The target is adenosylmethionine decarboxylase from Pseudomonadota, an enzyme of polyamine synthesis. Its site for the binder, a 71-residue helical miniprotein, spans several beta strands and nearby loops.

Target sequence: MNGLHILAEFHDCAGERRLLLDAGALAALCRRACTEAGLEVVAAAFHQFPGAGATGALVLAESHLAIHTWPELDAASFDLYVCNHSRDNRAAAEAAYDSLRAALKPGRIVRREVMRGEIGQGARVAGDPLEHRVTTIE

Starting binder sequence: GNAFEFLSDKEAKSLLEAAQKLLDEGRLEEAEILTLLFYHFFRYSPYYEKYEPEFRKIDAEIAEKYRERNQ

Predicted complex (target, then binder):
């Protein structure tokens, strides 16, 4: 086992609405969540959908966070991956997750954990998007 | 329902245009991230097949520009 995905959907988010609407605010939240958890940000890109939500990712030294928001649904979905899921890396992932939860204040959460160590390069994985069935992003 | 059902044609087009703009500006790493966000979040969207070829063209150009940078 080389890595851990925390796959989450946050529903009925009651936090500051700007965090779902504004790509800049979302990016700042995600950077803070990761850096305070001890996860070094190497690269990032976030995109603002005009009059709608945002999508973005942080590439971390041995990890990543990908997130997409639907302010019209008061919802967000994210994939927080940490490589080498030792106790320390799991703790960092949980700290970052908790920071996102504290800020977005979801009323309902769908969360799954997926262990990743045998995934080859592939284009698509069929299945439920709430479970990790996505091929390696490379 | 499934949040991916609300990933609209307009959102996919907006993301494609943003990825193309970053590529045109030589911001290869950011362009690459945007293409990966499409493959990740739009994978099960009814609009995936419509836009995938255009994202694959951007991927190919990104790969070529990386090779040029490394020469």
């Amino acid at each position: 086992m080389n890595g851990l995905h925390i796959l989450a959907e946050f529903h009925d988010c009651a936090g500051e609405r700007r965090l779902l609407l504004d790509a800049g605010a979302l990016a700042a939240l995600c950077r803070r969540a990761c850096t305070e958890a001890g996860l070094e940000v190497v690269a990032a890109a976030f995109h603002q959908f005009p009059g709608a939500g945002a999508t973005g990712a942080l590439v971390l030294a041995e990890s990543h966070l990908a997130i997409h928001t639907w302010p019209e649904l008061d919802a967000a979905s994210f994939d927080l991956y940490v490589c080498n899921h030792s106790r320390d890396n799991r703790a960092a992932a949980e700290a970052a997750y908790d920071s996102l939860r504290a800020a977005l204040k979801p009323g309902r959460i769908v969360r799954r954990e997926v262990m990743r160590g045998e995934i080859g390069q592939g284009a698509r994985v069929a299945g439920d998007p709430l479970e990790h069935r996505v091929t390696t992003i490379e | 329902g499934n949040a991916f059902e609300f990933l609209s044609d307009k959102e996919a087009k907006s993301l494609l245009e943003a990825a193309q703009k970053l590529l045109d500006e030589g911001r290869l790493e950011e362009a690459e991230i945007l293409t990966l966000l499409f493959y990740h979040f739009f994978r099960y969207s009814p609009y995936y097949e419509k836009y995938e070829p255009e994202f694959r063209k951007i991927d190919a150009e990104i790969a070529e520009k990386y090779r040029e940078r490394n020469q």

Every statement about binding here comes from evaluating interfaces in predicted structures, so neither shapes nor outcomes are measured. Each round makes replacements in the incumbent, the best binder so far. Residues belong to the binder unless marked as the target's.

## Round 1

What does L34T do in helix 2? Predicted binding is about the same, and the starting design stays. Leucine only grazes target A45 and H47, and threonine grazes A45, so there seems little packing to lose.

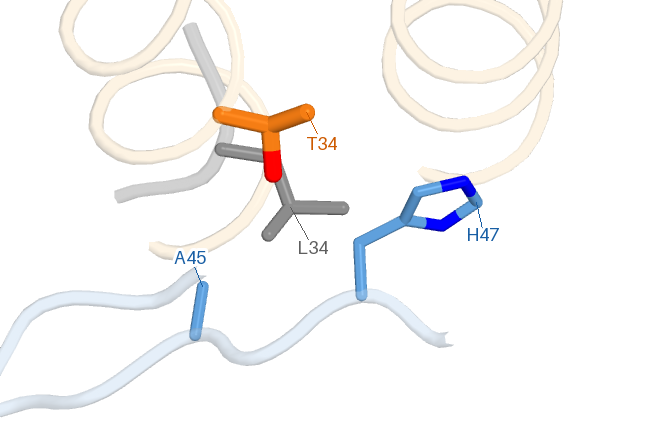
L34T beside target A45 and H47, with the old side chain gray, the new one orange and target residues blue. Throughout, dashed lines are the polar contacts of just the one model drawn; the text counts only contacts that most of the models share.

## Round 2

How does E11L fare in helix 1? The variant is predicted to bind far more weakly. Glutamate rests on target F49, near the like charge of target E72. Leucine removes that repulsion, but the binder docks differently, placing it against target A66, I67, F78 and D79. A greasy residue here may favor a competing arrangement.

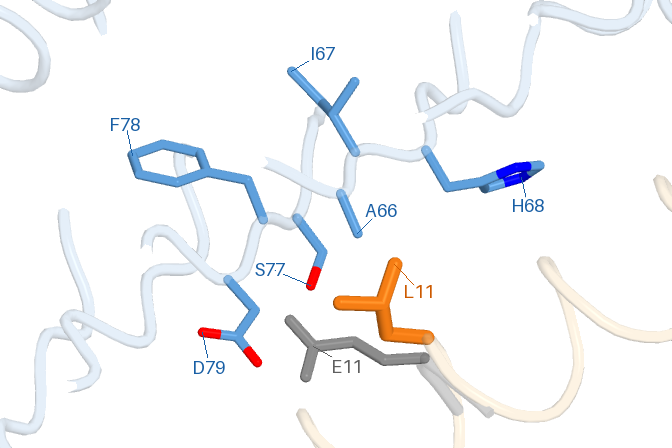
E11L near target A66, I67, F78 and D79, with the old binder overlaid on the new pose.

## Round 3

What follows from N2F+E30I+I33V? Much weaker binding is predicted. In the incumbent, loop residue N2 makes no lasting contact, while in helix 2, E30 meets target A45 and I33 covers target A43, A44, A45, A57 and V59. The variant cannot be placed reliably. Thinner coverage of that nonpolar patch may contribute.

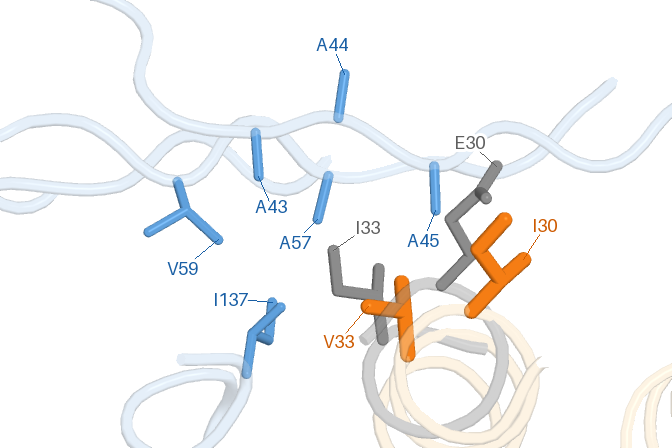
I33V and E30I near target A43, A44, A45 and V59.

## Round 4

Where does F6L+L37R+H40D lead? This design is predicted to bind far more weakly. Loop residue L6 keeps target L73 and adds target W70. In helix 2, R37 hydrogen-bonds to target T55 but leaves target A57, and D40 loses histidine's contact with target D79. Charge on a largely nonpolar surface and repulsion between acids are both plausible costs.

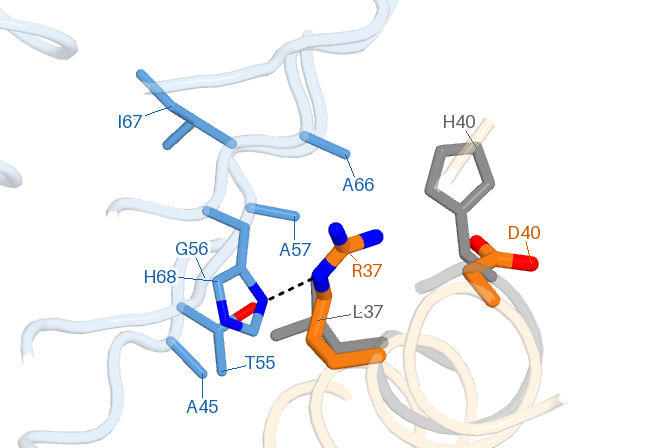
L37R and H40D near target T55, G56 and A57.

## Round 5

What about E52Q in helix 3? Modelled binding hardly changes, so the incumbent remains. Neither side chain holds a contact with the target, which probably makes this charge unimportant.

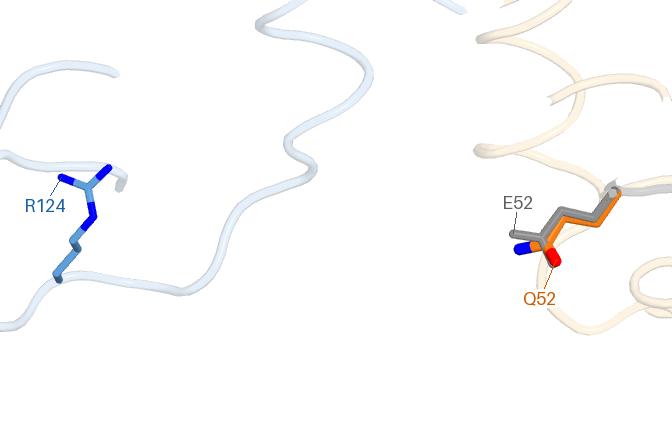
E52Q with target R124.

## Round 6

How does I33W+L37H+Y44G turn out? It is predicted to bind much more weakly, and no dependable placement emerges. I33 and L37 originally lie against small target residues, including A57, where bulky or polar rings may fit poorly. Loop residue Y44 has no stable contact to lose, though glycine could loosen the backbone.

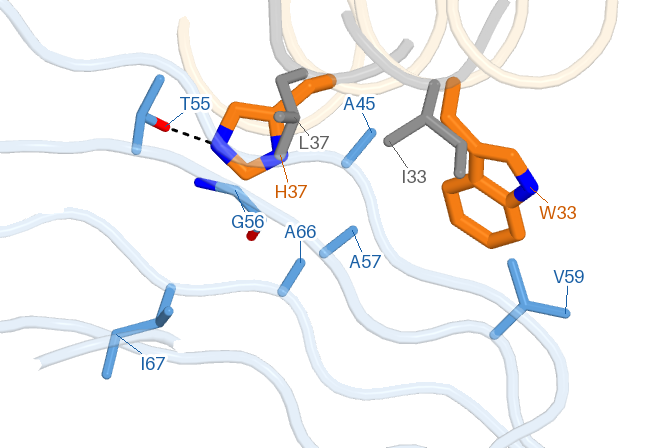
I33W and L37H near target A45, T55, A57 and V59.

## Round 7

What comes of F4Y+E11Q+L36W? The design is predicted to bind more tightly and becomes the incumbent. Loop residue 4 goes from brushing target S77 to resting on target W70. Q11 keeps target F49 without a like charge near target E72. In helix 2, W36 reaches target A66, where leucine had no steady partner. Added aromatic packing and reduced repulsion could each help, but their shares cannot be separated.

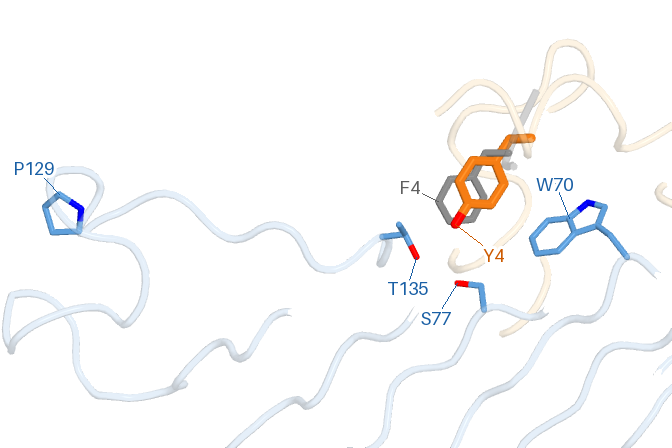
F4Y near target W70 and S77.

## Round 8

What does F6R change? Predicted affinity stays about level, and F6 is retained. Either loop side chain lies against target L73, suggesting that arginine's long hydrocarbon stem can stand in for the ring.

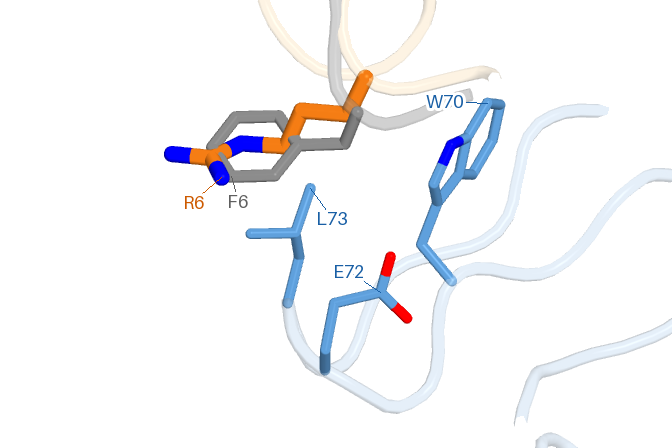
F6R near target W70, E72 and L73.

## Round 9

How does E30K+Y39F+F42S compare? It is predicted to bind more weakly. K30 keeps target A45 and gains a hydrogen bond to the backbone of target A44, while position 39 stays off the interface. S42 gives up phenylalanine's packing against target F49 and H68, and F6 and L7 also lose contacts. These losses may outweigh the new bond.

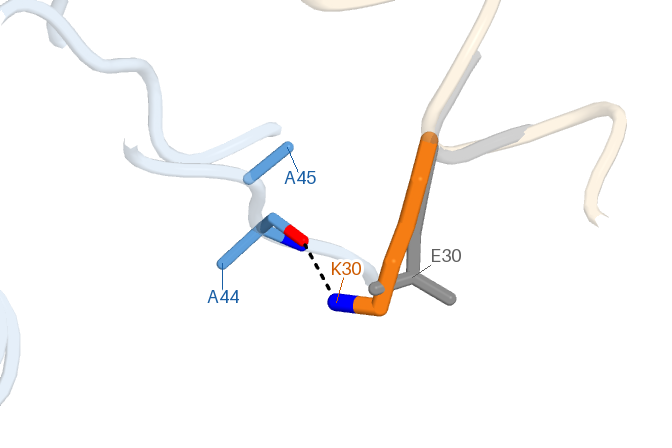
E30K beside target A44 and A45.

## Round 10

What happens with L37M+Y39G+F41N in helix 2? Weaker binding is predicted. M37 adds target A57, but where F41 spans target A66, I67, H68 and S77, asparagine retains only H68, with a hydrogen bond. Losing the broad ring may be costly, and G39, though away from the target, could destabilize the helix.

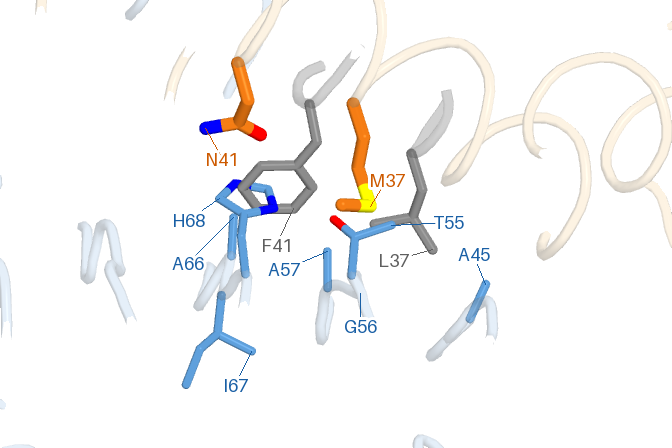
L37M and F41N near target T55, A57, A66 and H68.

## Round 11

And Y4F+W36I+F42Y? This combination is predicted to bind more weakly. Residue 4 moves from target W70 to target H68 and S77, and I36 loses target A66. Y42 hydrogen-bonds to target T55 and H68 but leaves target F49. With L7 also leaving target W70, the new bonds apparently fail to repay the disrupted packing.

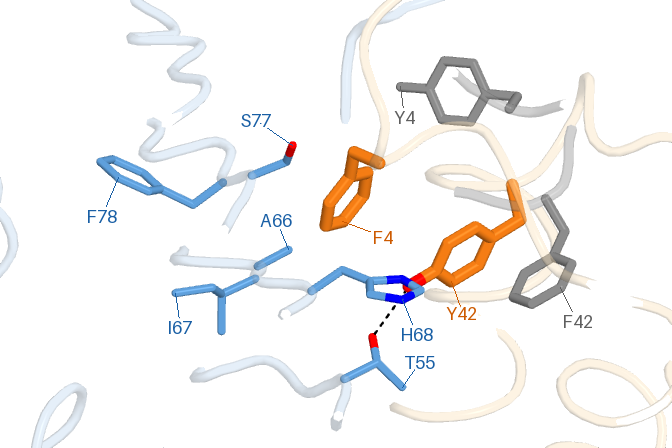
Y4F and F42Y near target T55, H68 and S77, with the old binder overlaid on the new pose.

## Round 12

What does L37I do alone? The binder is predicted to bind more weakly. Isoleucine keeps target T55 and G56 and adds target A57, so the contacts do not explain the decline. Its branching near the backbone may suit this helical position less well.

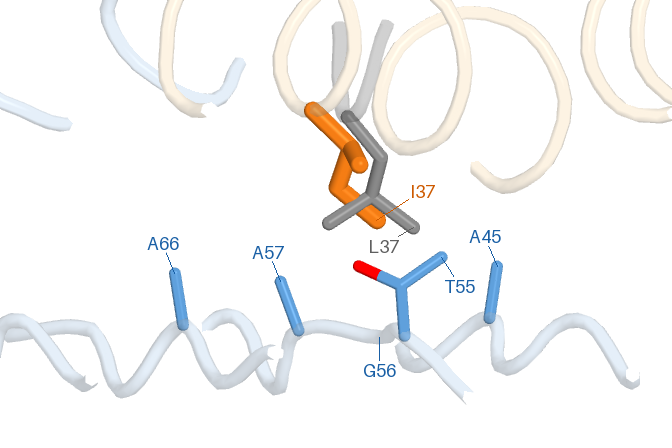
L37I against target T55, G56 and A57.

## Round 13

How does R43D fare in the loop after helix 2? Modelled binding weakens. Neither residue touches the target consistently, leaving no direct explanation, although reversing a charge could alter the loop or longer-range attraction.

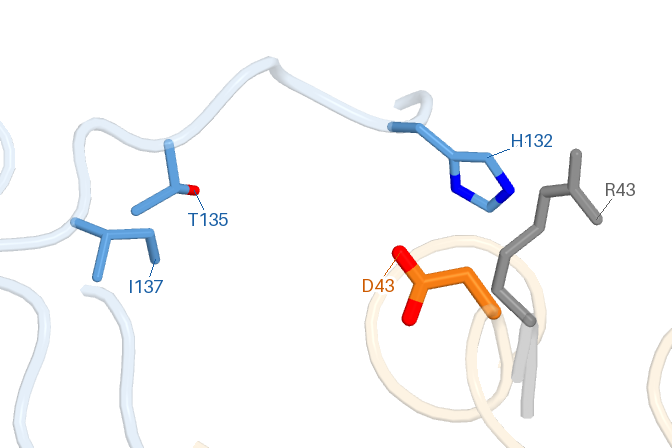
R43D with target H132, T135 and I137.

## Round 14

What results from Q11S+L15A+L34F? The variant is predicted to bind far more weakly. It docks differently: S11 trades target F49 for target H68 and S77, A15 loses leucine's hold on target H47, and F34 spreads from target A45 onto T55 and G56. Trimming helix 1 side chains while enlarging one on helix 2 may upset their joint fit.

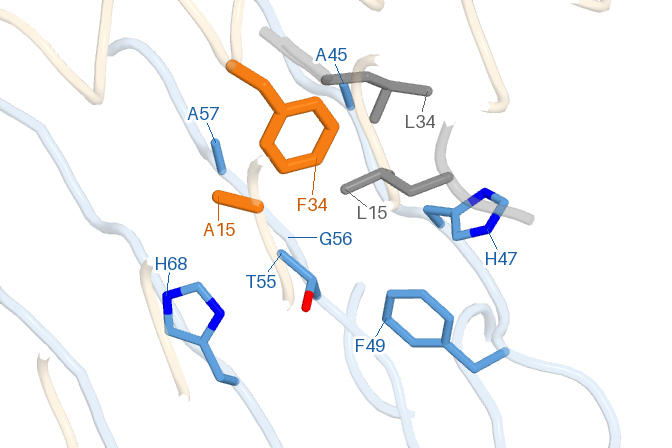
L34F and L15A near target A45, H47, T55 and H68.

## Round 15

Where does L15I+I33F+R56K leave the design? Its predicted binding is much weaker. I15 moves from target H47 to target F49 and T55, while position 56 in helix 3 remains unengaged. F33 meets the same patch as isoleucine, but E30 and L34 lose target A45, perhaps because the ring props helix 2 away.

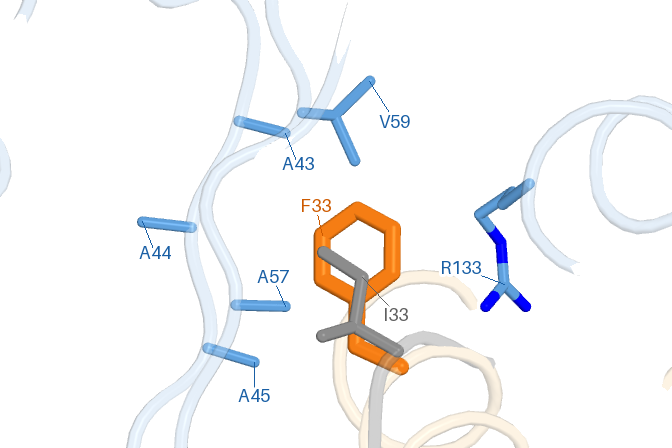
I33F against target A43, A44, A45 and V59.

## Round 16

What is the effect of S14E in helix 1? The design is predicted to bind more weakly. Serine hydrogen-bonds to target H47, whereas glutamate merely skims target H47, F49 and P50. The short hydroxyl probably matches a spacing that the longer acid cannot.

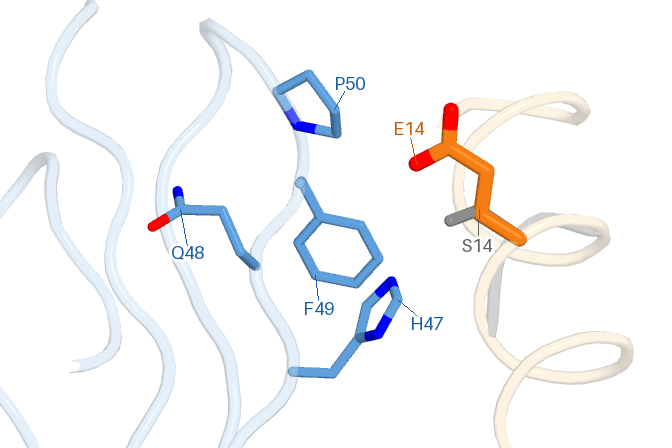
S14E near target H47, F49 and P50, with the old binder overlaid on the new pose.

## Round 17

How does I33R perform? Far weaker binding is predicted. Of target A43, A44, A45 and V59, arginine keeps only A45, which E30 and L34 now lose. This nonpolar patch likely offers nothing to compensate a charge.

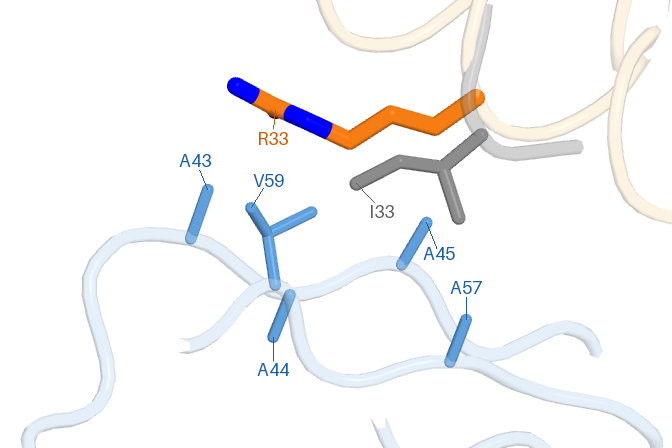
I33R near target A43, A44, A45 and V59.

## Round 18

What does I33V do by itself? It is predicted to bind more weakly. Valine touches target A45 and A57 but gives up target A43, A44 and V59. Though still hydrophobic, it appears too short to cover the patch.

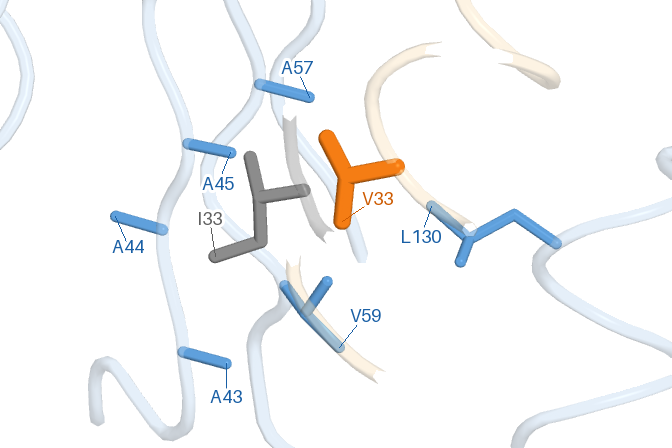
I33V near target A43, A45, A57 and V59.

## Round 19

What happens with L22K in helix 1? The variant is predicted to bind more tightly and takes over as incumbent. Neither residue has a stable target contact, but the binder shifts and Y4 gains target S77. Lysine may suit an exposed position better, though its own contacts do not explain the gain.

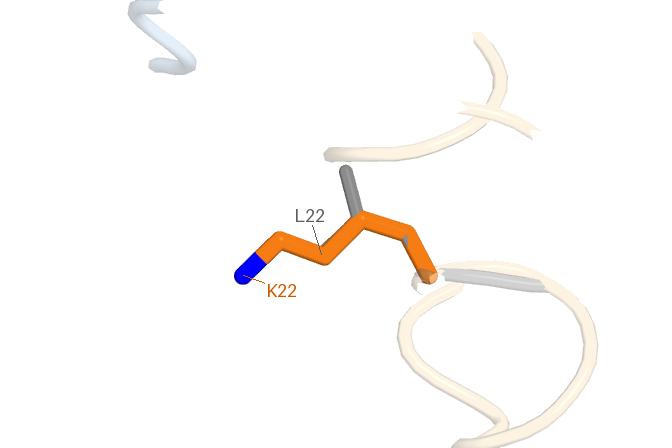
L22K with the old binder overlaid on the new pose and no target residue close enough to draw.

## The resulting design

The best design carries F4Y+E11Q+L22K+L36W and is predicted to bind far more tightly than the start, with a confidently modelled interface.

Final binder sequence: GNAYEFLSDKQAKSLLEAAQKKLDEGRLEEAEILTWLFYHFFRYSPYYEKYEPEFRKIDAEIAEKYRERNQ

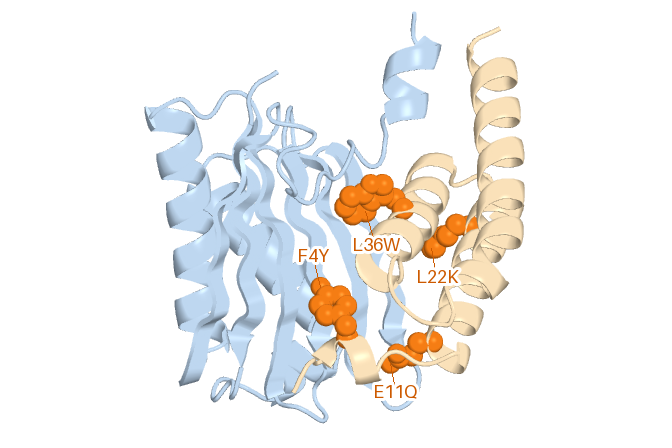
The final complex, with the target pale blue, the binder pale orange and replaced side chains as orange spheres.

## What the target wants

The predictions favor closely fitted hydrophobic residues along helix 2. The clearest cases are isoleucine at 33, over target A43 to A45 and V59, and leucine at 37, over target T55 and G56. Helix 1 is best served by serine at 14 bonding to target H47, with L15 and A18 packed alongside.

Evidence from combined replacements also favors phenylalanine at 41 and 42, histidine at 40 beside target D79, and neutral, polar glutamine at 11. It likewise supports Y4, which finally rests on target W70 and hydrogen-bonds to target S77, and W36, which meets target H64, A66, A126 and P129 and bonds to the backbone of target G127. Away from the interface, lysine is favored over leucine at 22.

The predictions argue against shrinking or charging position 33, and probably against rings there. They also disfavor isoleucine at 37, leucine at 11 and acids at 14 or 43. Designs that trade aromatic packing for new hydrogen bonds are repeatedly predicted to bind more weakly.